# Mutating a nanobody against an ArnR1-like winged helix protein

The target is an ArnR1-like winged helix-turn-helix domain-containing protein.

Target sequence: MKLGKEQIKDWIIFKLSYKRIWEKRHISETNLVKPYKEMKKNIIKQADILVKEGILVKFPHTGETHYHLNPRMGDKIKEIVRGYKP

Starting nanobody, numbered sequentially like the target: EVQLVESGGGLVQPGGSLRLSCAASGFTFSGYAMYWVRQAPGKGLEWVATIFPFFNKKYYVDSVKGRFTISRDNAKKSLYLQMNSLRAEDTAVYYCARGGNSLGGETGTDNGVEYRGQGTLVTVSS

Predicted starting complex, target first:
Amino acid sequence: MKLGKEQIKDWIIFKLSYKRIWEKRHISETNLVKPYKEMKKNIIKQADILVKEGILVKFPHTGETHYHLNPRMGDKIKEIVRGYKP
Amino acid sequence: EVQLVESGGGLVQPGGSLRLSCAASGFTFSGYAMYWVRQAPGKGLEWVATIFPFFNKKYYVDSVKGRFTISRDNAKKSLYLQMNSLRAEDTAVYYCARGGNSLGGETGTDNGVEYRGQGTLVTVSS
């Protein structure tokens, strides 16, 4: 059962939506994984899958990778978030 | 066969406290995010708080931050909402609900299907 991977993806989306991390705001890789730095590899792997799926955007900033939600996928992101925040 | 049963509501004065409980059965409780919503008289549903099974991460609507605490006990298959410093605007029927399955959920879960209990009434009256 792959519940951990799917829950990590949903958590990333919910976290960024909750913090309002859309195109004008972005989050460093370090802050994305907080407070779970021991799980950094797994969290970043799922974040990169979400970038490939078009749900996140990543870019280099100040020597670190930064992420934000993709506004063009706003309807899909809101649908996912509704499963945790109706 | 998913069942959620809320309890612990009642009448309380402003500034008081209540602890709501939600007993879950019929699914792998530890694998799902859980949340509380509430419905005040004559209003729509309002999200209150969500707890993720991943690290027990908790999120709250701004109006309850610092006053309410969501928690879970996976061994007892139970979800809780500790409500402190209650205000008249907290008056509502409170529902627990099983979180989403947007990325491929467990048996008996799909997108757009909401599982919630019957609710428990909280009345905050001076």

All structures and binding outcomes here are computed predictions, not measurements.

## 1. Tyr35Trp

Would you expect Tyr35Trp, in the nanobody's CDR1, to hold the target more firmly than the starting design does?

Result: No, the predicted hold is less firm. Tyr35 rests against target Tyr84 and Pro86, while the variant cannot be placed reliably. The larger indole may not fit there.

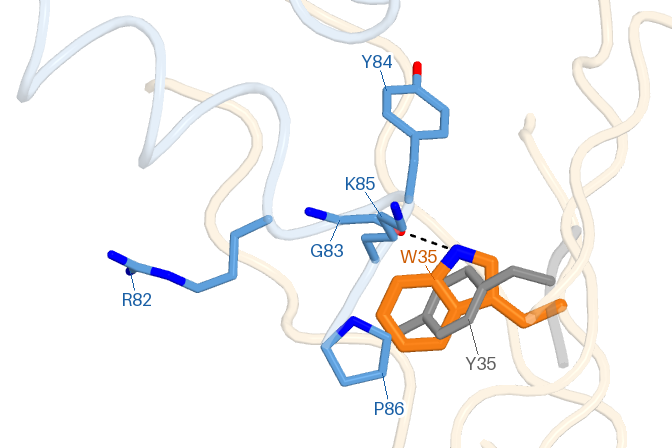
Tyr35Trp near target Tyr84 and Pro86, with the old side chain gray, the new one orange and target residues blue. The close-ups each come from a single predicted structure, whose polar contacts are dashed; the description keeps to bonds found in a majority of the models.

## 2. Tyr59Trp and Gly99Asn

Does a variant with Tyr59Trp in CDR2 and Gly99Asn in CDR3 retain less predicted affinity than the starting design?

Result: Yes, far less. Tyr59 hydrogen-bonds to target Trp11 and packs against Trp11, Phe14 and Tyr18, while binder Gly99 only grazes target Gly83 and Tyr84. No dependable binding arrangement emerges, and added bulk at either position could be responsible.

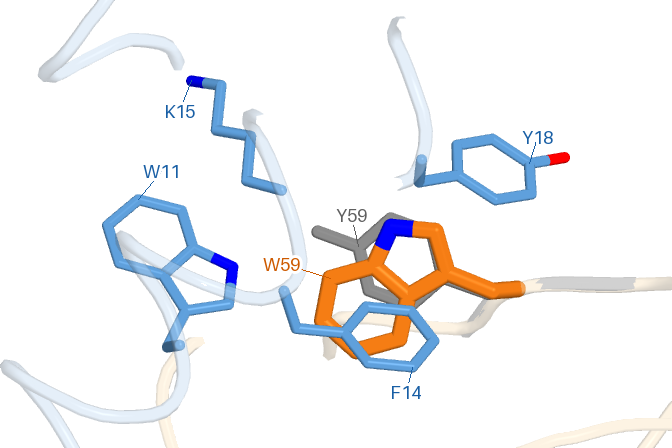
Tyr59Trp overlaid on the earlier pose, beside target Trp11, Phe14 and Tyr18.

## 3. Phe55Thr and Leu103Phe

Is the interaction likely to be reinforced by Phe55Thr in CDR2 and Leu103Phe in CDR3?

Result: No, it is predicted to be greatly undermined. Phe55 lies against target Tyr36 and Met39, and binder Leu103 against target Lys9. The variant's placement is uncertain, so contacts cannot tell us which mutation is costly.

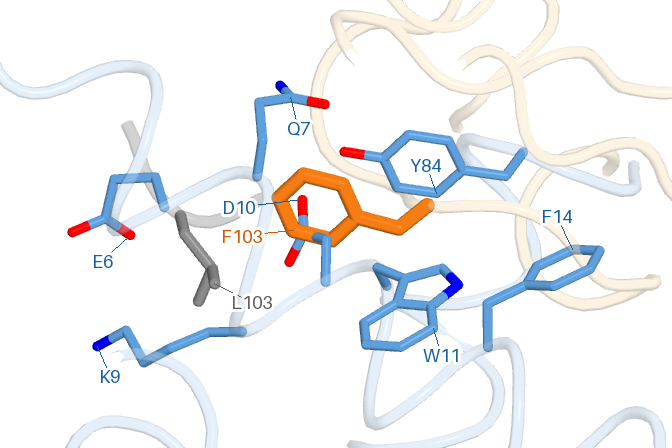
Leu103Phe overlaid on the earlier pose, near target Glu6, Lys9 and Asp10.

## 4. Phe54Leu and Gly99Asn

Does modelled binding survive Phe54Leu in CDR2, paired with Gly99Asn, intact?

Result: No, it weakens. Phe54 covers a hydrophobic patch formed by target Ile8, Trp11 and Ile43. Leucine may cover it less fully, but the new contacts are unresolved and Gly99Asn could also contribute.

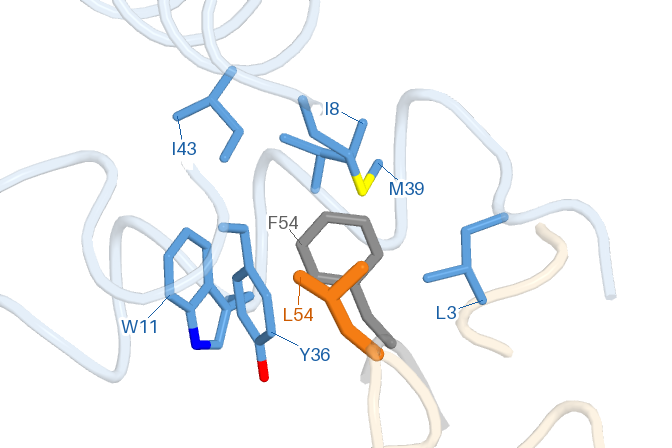
Phe54Leu among target Ile8, Trp11 and Ile43.

## 5. Tyr59Trp and Ser102Lys

Do you think Tyr59Trp, with Ser102Lys in CDR3, leaves the target more firmly bound in the model?

Result: No, much less firmly. Ser102 touches target Ile80, a nonpolar neighbour that may suit lysine poorly, though the variant has no trustworthy pose. Both designs containing Tyr59Trp fall sharply, which casts suspicion on it without isolating it.

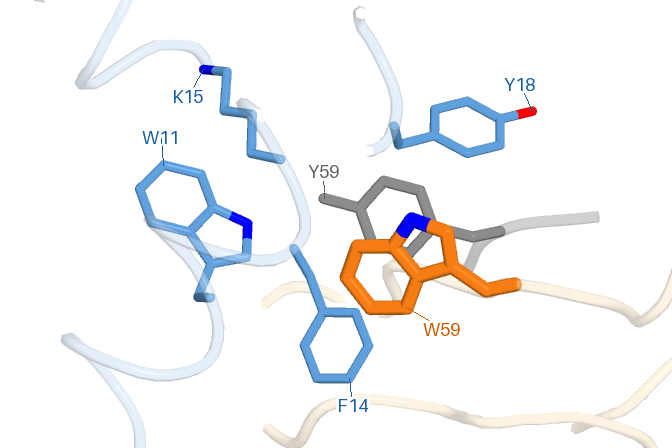
Tyr59Trp beside target Trp11, Phe14, Lys15 and Tyr18.

## 6. Gly31Ala

Does the CDR1 variant Gly31Ala retain less predicted affinity than the starting design?

Result: Yes, it retains less. Gly31 just brushes target Leu3 and Gln7, and alanine's position is uncertain. Such light contacts explain little, but the loop may need glycine's small size or backbone freedom.

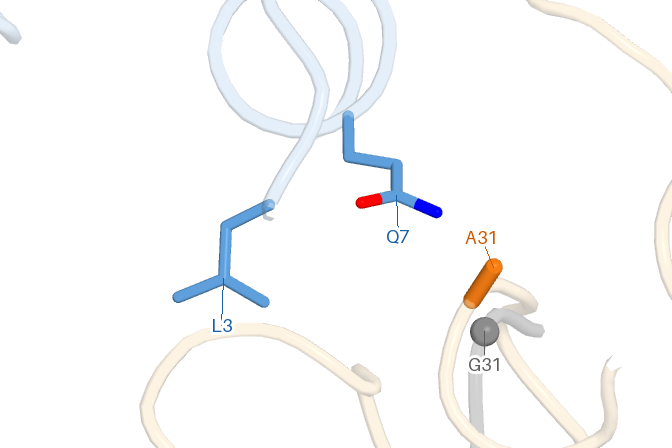
Gly31Ala near target Leu3 and Gln7.

## 7. Lys57Glu and Gly100Arg

Are Lys57Glu in CDR2 and Gly100Arg in CDR3 likely to reinforce the interaction?

Result: Yes, it is predicted to be reinforced. Glu57 keeps lysine's contact with target Trp11 and adds packing and a hydrogen bond to target Tyr36. Binder Arg100 keeps the backbone hydrogen bond to target Gly83 and packs against Gly83 and Tyr84, though glycine's bond to Tyr84 is lost. Either mutation could supply the gain, and both carry forward in the best design so far.

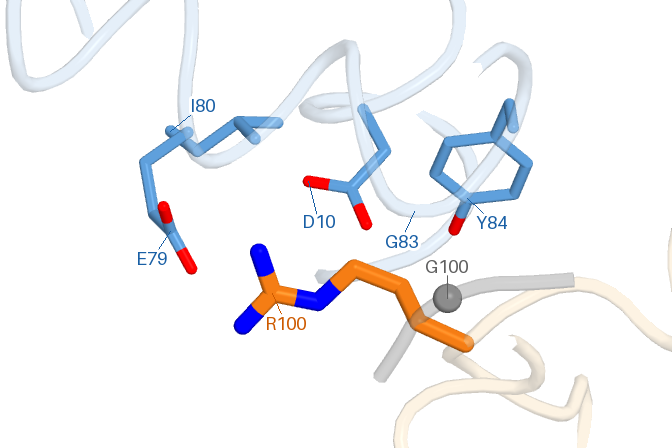
Gly100Arg near target Ile80, Gly83 and Tyr84.

## 8. Phe52Ser and Glu114Asp

Does predicted binding come through Phe52Ser in CDR2 and Glu114Asp in CDR3 intact?

Result: No, it weakens sharply. Phe52 nestles among target Trp11, Phe14 and Tyr84, whereas binder Glu114 has no steady contact. The variant finds no reliable fit, most plausibly because a small polar serine cannot fill that aromatic cluster.

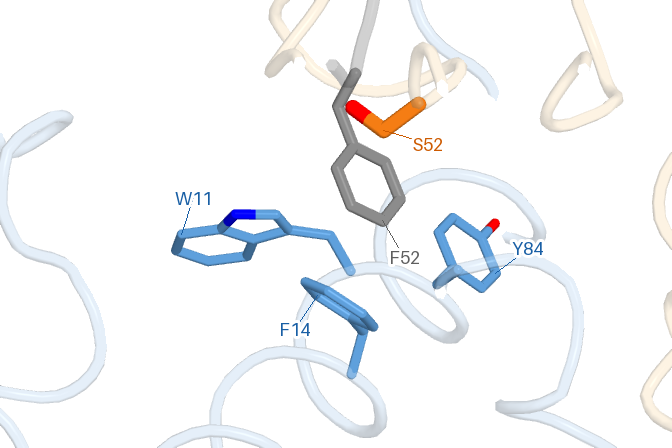
Phe52Ser among target Trp11, Phe14 and Tyr84.

## 9. Pro53Trp and Glu57Trp

Would you expect Pro53Trp and Glu57Trp, both in CDR2, to grip the target more firmly than the best design so far?

Result: No, the predicted grip is far looser. Pro53 skims target Met1 and Gln7, while binder Glu57 hydrogen-bonds to target Tyr36. The new geometry is unclear, but two bulky rings may crowd the loop while sacrificing that bond.

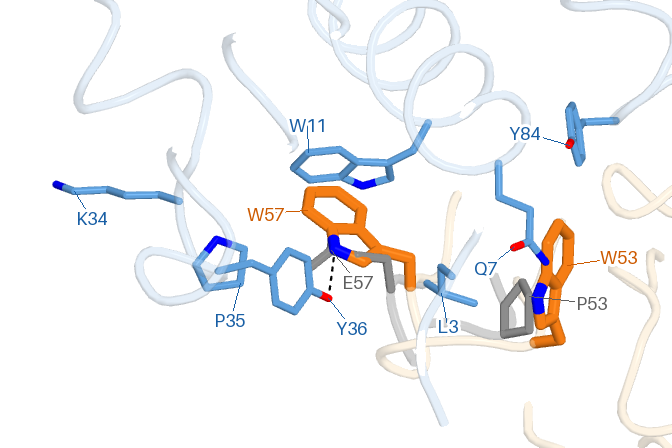
Pro53Trp and Glu57Trp near target Gln7, Trp11 and Tyr36.

## 10. Arg100Lys and Ser102Pro

Does the variant with Arg100Lys and Ser102Pro retain less computed affinity than the best design so far?

Result: No, it retains about the same. Lys100 stops packing against target Tyr84 but keeps the packing and backbone bond with target Gly83. Binder Pro102, like serine in the current design, only grazes target Gln7. So little change fits the outcome, and neither mutation is kept.

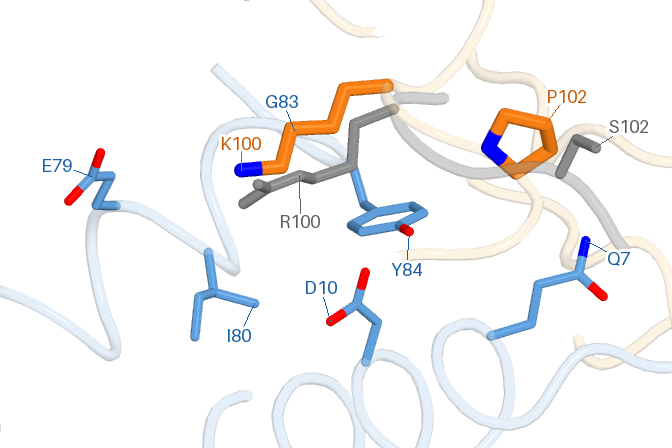
Arg100Lys and Ser102Pro near target Gln7, Gly83 and Tyr84.

## 11. Phe55Tyr and Tyr59Glu

Is the interaction likely to be strengthened by Phe55Tyr and Tyr59Glu?

Result: No, it is predicted to be severely undermined. Phe55 now contacts target Trp11, Tyr36, Met39 and Ile43, and the mutation adds only a hydroxyl. Trading binder Tyr59's ring for a charge beside the target's aromatics seems the likelier cause, though there is no dependable pose to check.

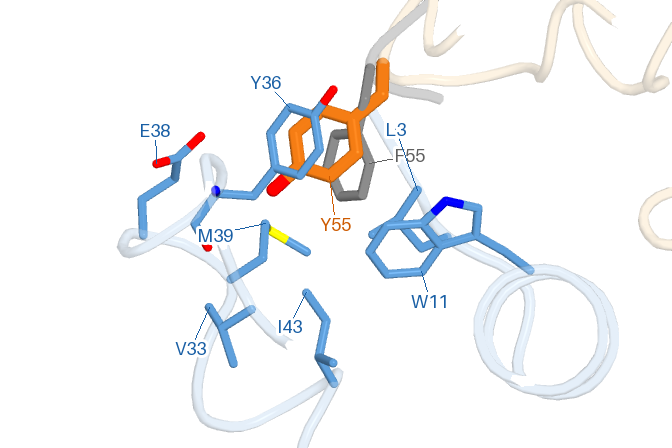
Phe55Tyr overlaid on the earlier pose, near target Trp11, Tyr36, Met39 and Ile43.

## 12. Tyr59Gly

Does modelled binding survive Tyr59Gly intact?

Result: No, it weakens greatly. Glycine removes the side chain that bonds to target Trp11 and lies against Phe14 and Tyr18, and the nanobody no longer settles convincingly. This single mutation isolates Tyr59's importance, without separating the roles of ring and hydroxyl.

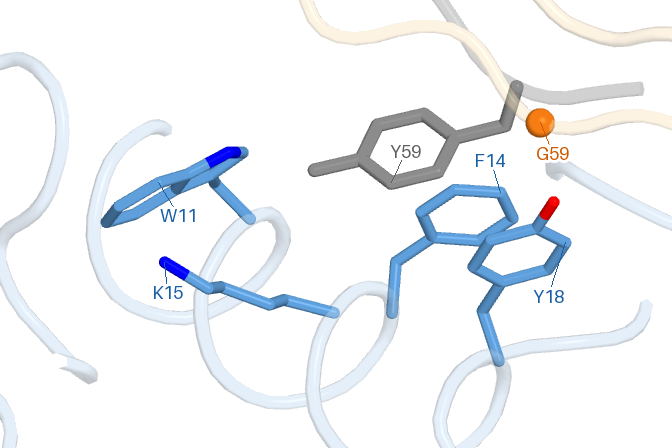
Tyr59Gly beside target Trp11, Phe14 and Tyr18.

## 13. Ser102His

In your view, does Ser102His leave the target more firmly bound in the model?

Result: Yes, more firmly. Where serine only brushes target Gln7, His102 packs against target Ile80 and its backbone hydrogen-bonds to target Asp10. The ring probably helps seat CDR3, outweighing binder Arg100's lost packing against target Tyr84. The mutation carries forward.

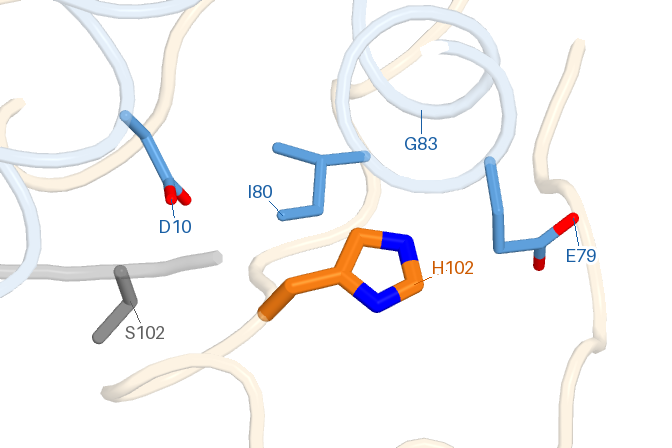
Ser102His near target Asp10 and Ile80, with the old binder overlaid on the new pose.

## 14. Tyr35Val and Leu103Tyr

Does the variant with Tyr35Val and Leu103Tyr retain less predicted affinity than the best design so far?

Result: No, it holds more. Val35 preserves the contacts with target Tyr84 and Pro86. At binder position 103, leucine now touches only target Glu6, whereas tyrosine also reaches Lys9, Asp10 and Leu50. It hydrogen-bonds to target Asp10 through its backbone and to target Glu53 through its hydroxyl. This suggests that Tyr103 drives the gain, although it is not tested alone. Both mutations are kept.

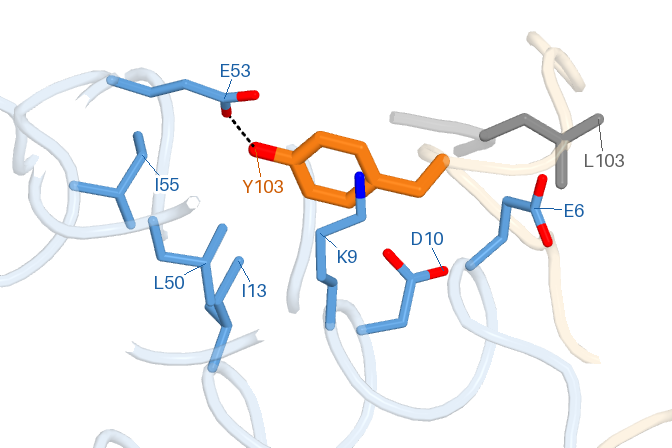
Leu103Tyr among target Glu6, Lys9, Asp10, Leu50 and Glu53.

## 15. Glu57Asp and Tyr103Leu

Are Glu57Asp and Tyr103Leu likely to reinforce the interaction?

Result: No, they are predicted to undermine it. Asp57 still touches target Trp11 and Tyr36 and hydrogen-bonds to both, but binder Leu103 merely skims target Gln7. Binder Val35 also loses its packing, and His102 its bond to target Asp10. Losing the tyrosine anchor is the more plausible cause.

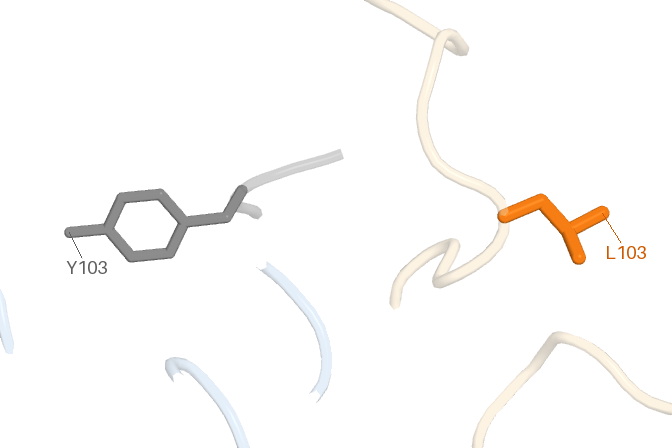
Tyr103Leu with the old binder overlaid on the new pose.

## 16. Val35Tyr and Tyr103Phe

Does predicted binding stay intact with Val35Tyr and Tyr103Phe?

Result: No, it weakens. Tyr35 meets the same target residues as valine. Binder Phe103 adds contacts with target Ile13, Ile55 and Ile80 but loses the bonds to Asp10 and Glu53. Elsewhere, binder Asn101 gains a bond to target Tyr84, and binder Val113 leaves target Pro86. Extra hydrophobic contact may not repay the lost hydrogen bonds, though Val35Tyr could share the cost.

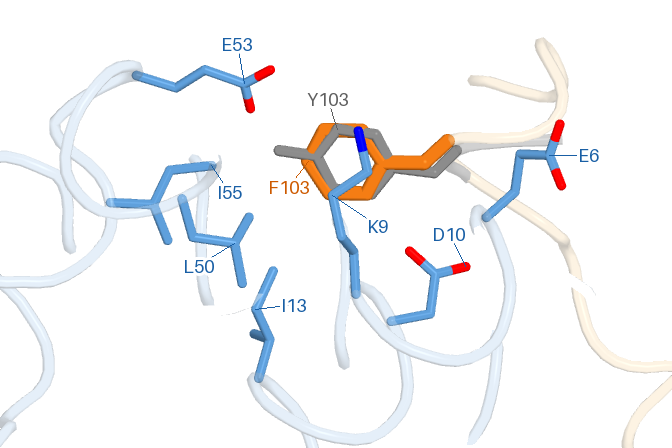
Tyr103Phe among target Asp10, Ile13, Leu50, Glu53 and Ile55.

## 17. Phe55Lys

Would you expect Phe55Lys to hold the target more firmly than the best design so far?

Result: No, the predicted hold is about as firm. Lys55 still lies against target Tyr36 and forms a salt bridge with target Glu38, but gives up the Met39 contact and the backbone bond to Tyr36. Binder Phe54 picks up target Tyr36, Met39 and Ile43, while binder His102 and Val113 lose interactions. Gains and losses appear to cancel, and Phe55 stays.

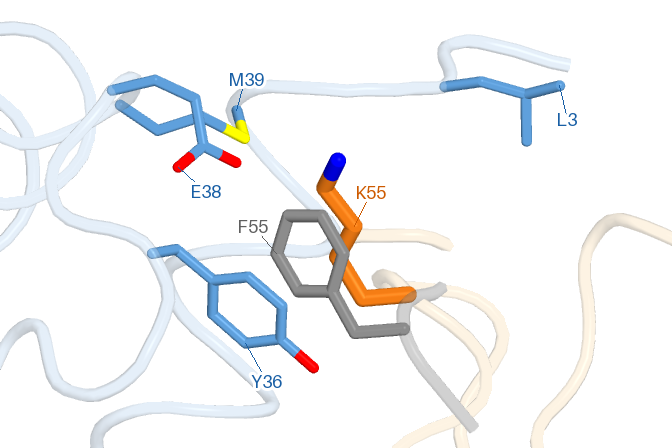
Phe55Lys near target Tyr36, Glu38 and Met39.

## 18. Ser30Phe and Tyr59Leu

Does a variant with Ser30Phe in CDR1 and Tyr59Leu retain less predicted affinity than the best design so far?

Result: Yes, far less. Ser30 has no consistent target contact, so suspicion falls on Tyr59Leu, although the variant cannot be positioned with confidence. Leucine is hydrophobic but offers neither an aromatic face nor a hydroxyl for target Trp11.

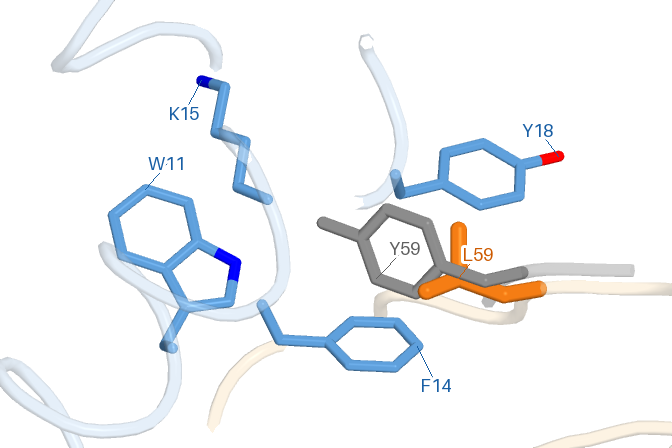
Tyr59Leu beside target Trp11, Phe14 and Tyr18.

## What this target wants from a binder

Design 14 is the best overall and is predicted to bind far better than the start. It carries Tyr35Val, Lys57Glu, Gly100Arg, Ser102His and Leu103Tyr.

Its sequence: EVQLVESGGGLVQPGGSLRLSCAASGFTFSGYAMVWVRQAPGKGLEWVATIFPFFNEKYYVDSVKGRFTISRDNAKKSLYLQMNSLRAEDTAVYYCARGRNHYGGETGTDNGVEYRGQGTLVTVSS

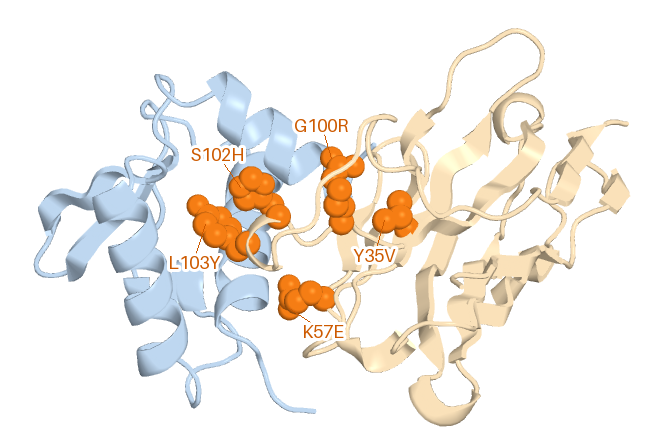
The final complex, with the target pale blue, the binder pale orange and side chains that differ from the start as orange spheres.

The predictions favor an aromatic CDR2 against the target's helical surface around Trp11, Phe14 and Tyr18. Binder Tyr59 has the clearest support, while the case for Phe52 and Phe54 rests on paired mutations. Nearby, binder Glu57 offers a hydrogen bond to target Tyr36, and position 55 accepts phenylalanine or lysine.

In CDR3, they favor arginine or lysine at 100 with its backbone bonded to target Gly83, histidine at 102 against target Ile80, and tyrosine at 103 with its hydroxyl reaching target Glu53. In CDR1, Val35 is large enough to contact target Tyr84 and Pro86.

The predictions argue against replacing binder Tyr59, or placing alanine at 31 or tryptophan at 35. Less certainly, they discourage removing the rings at 52 and 54, dropping the hydroxyl at 103, and adding bulk at 53, 57 or 99.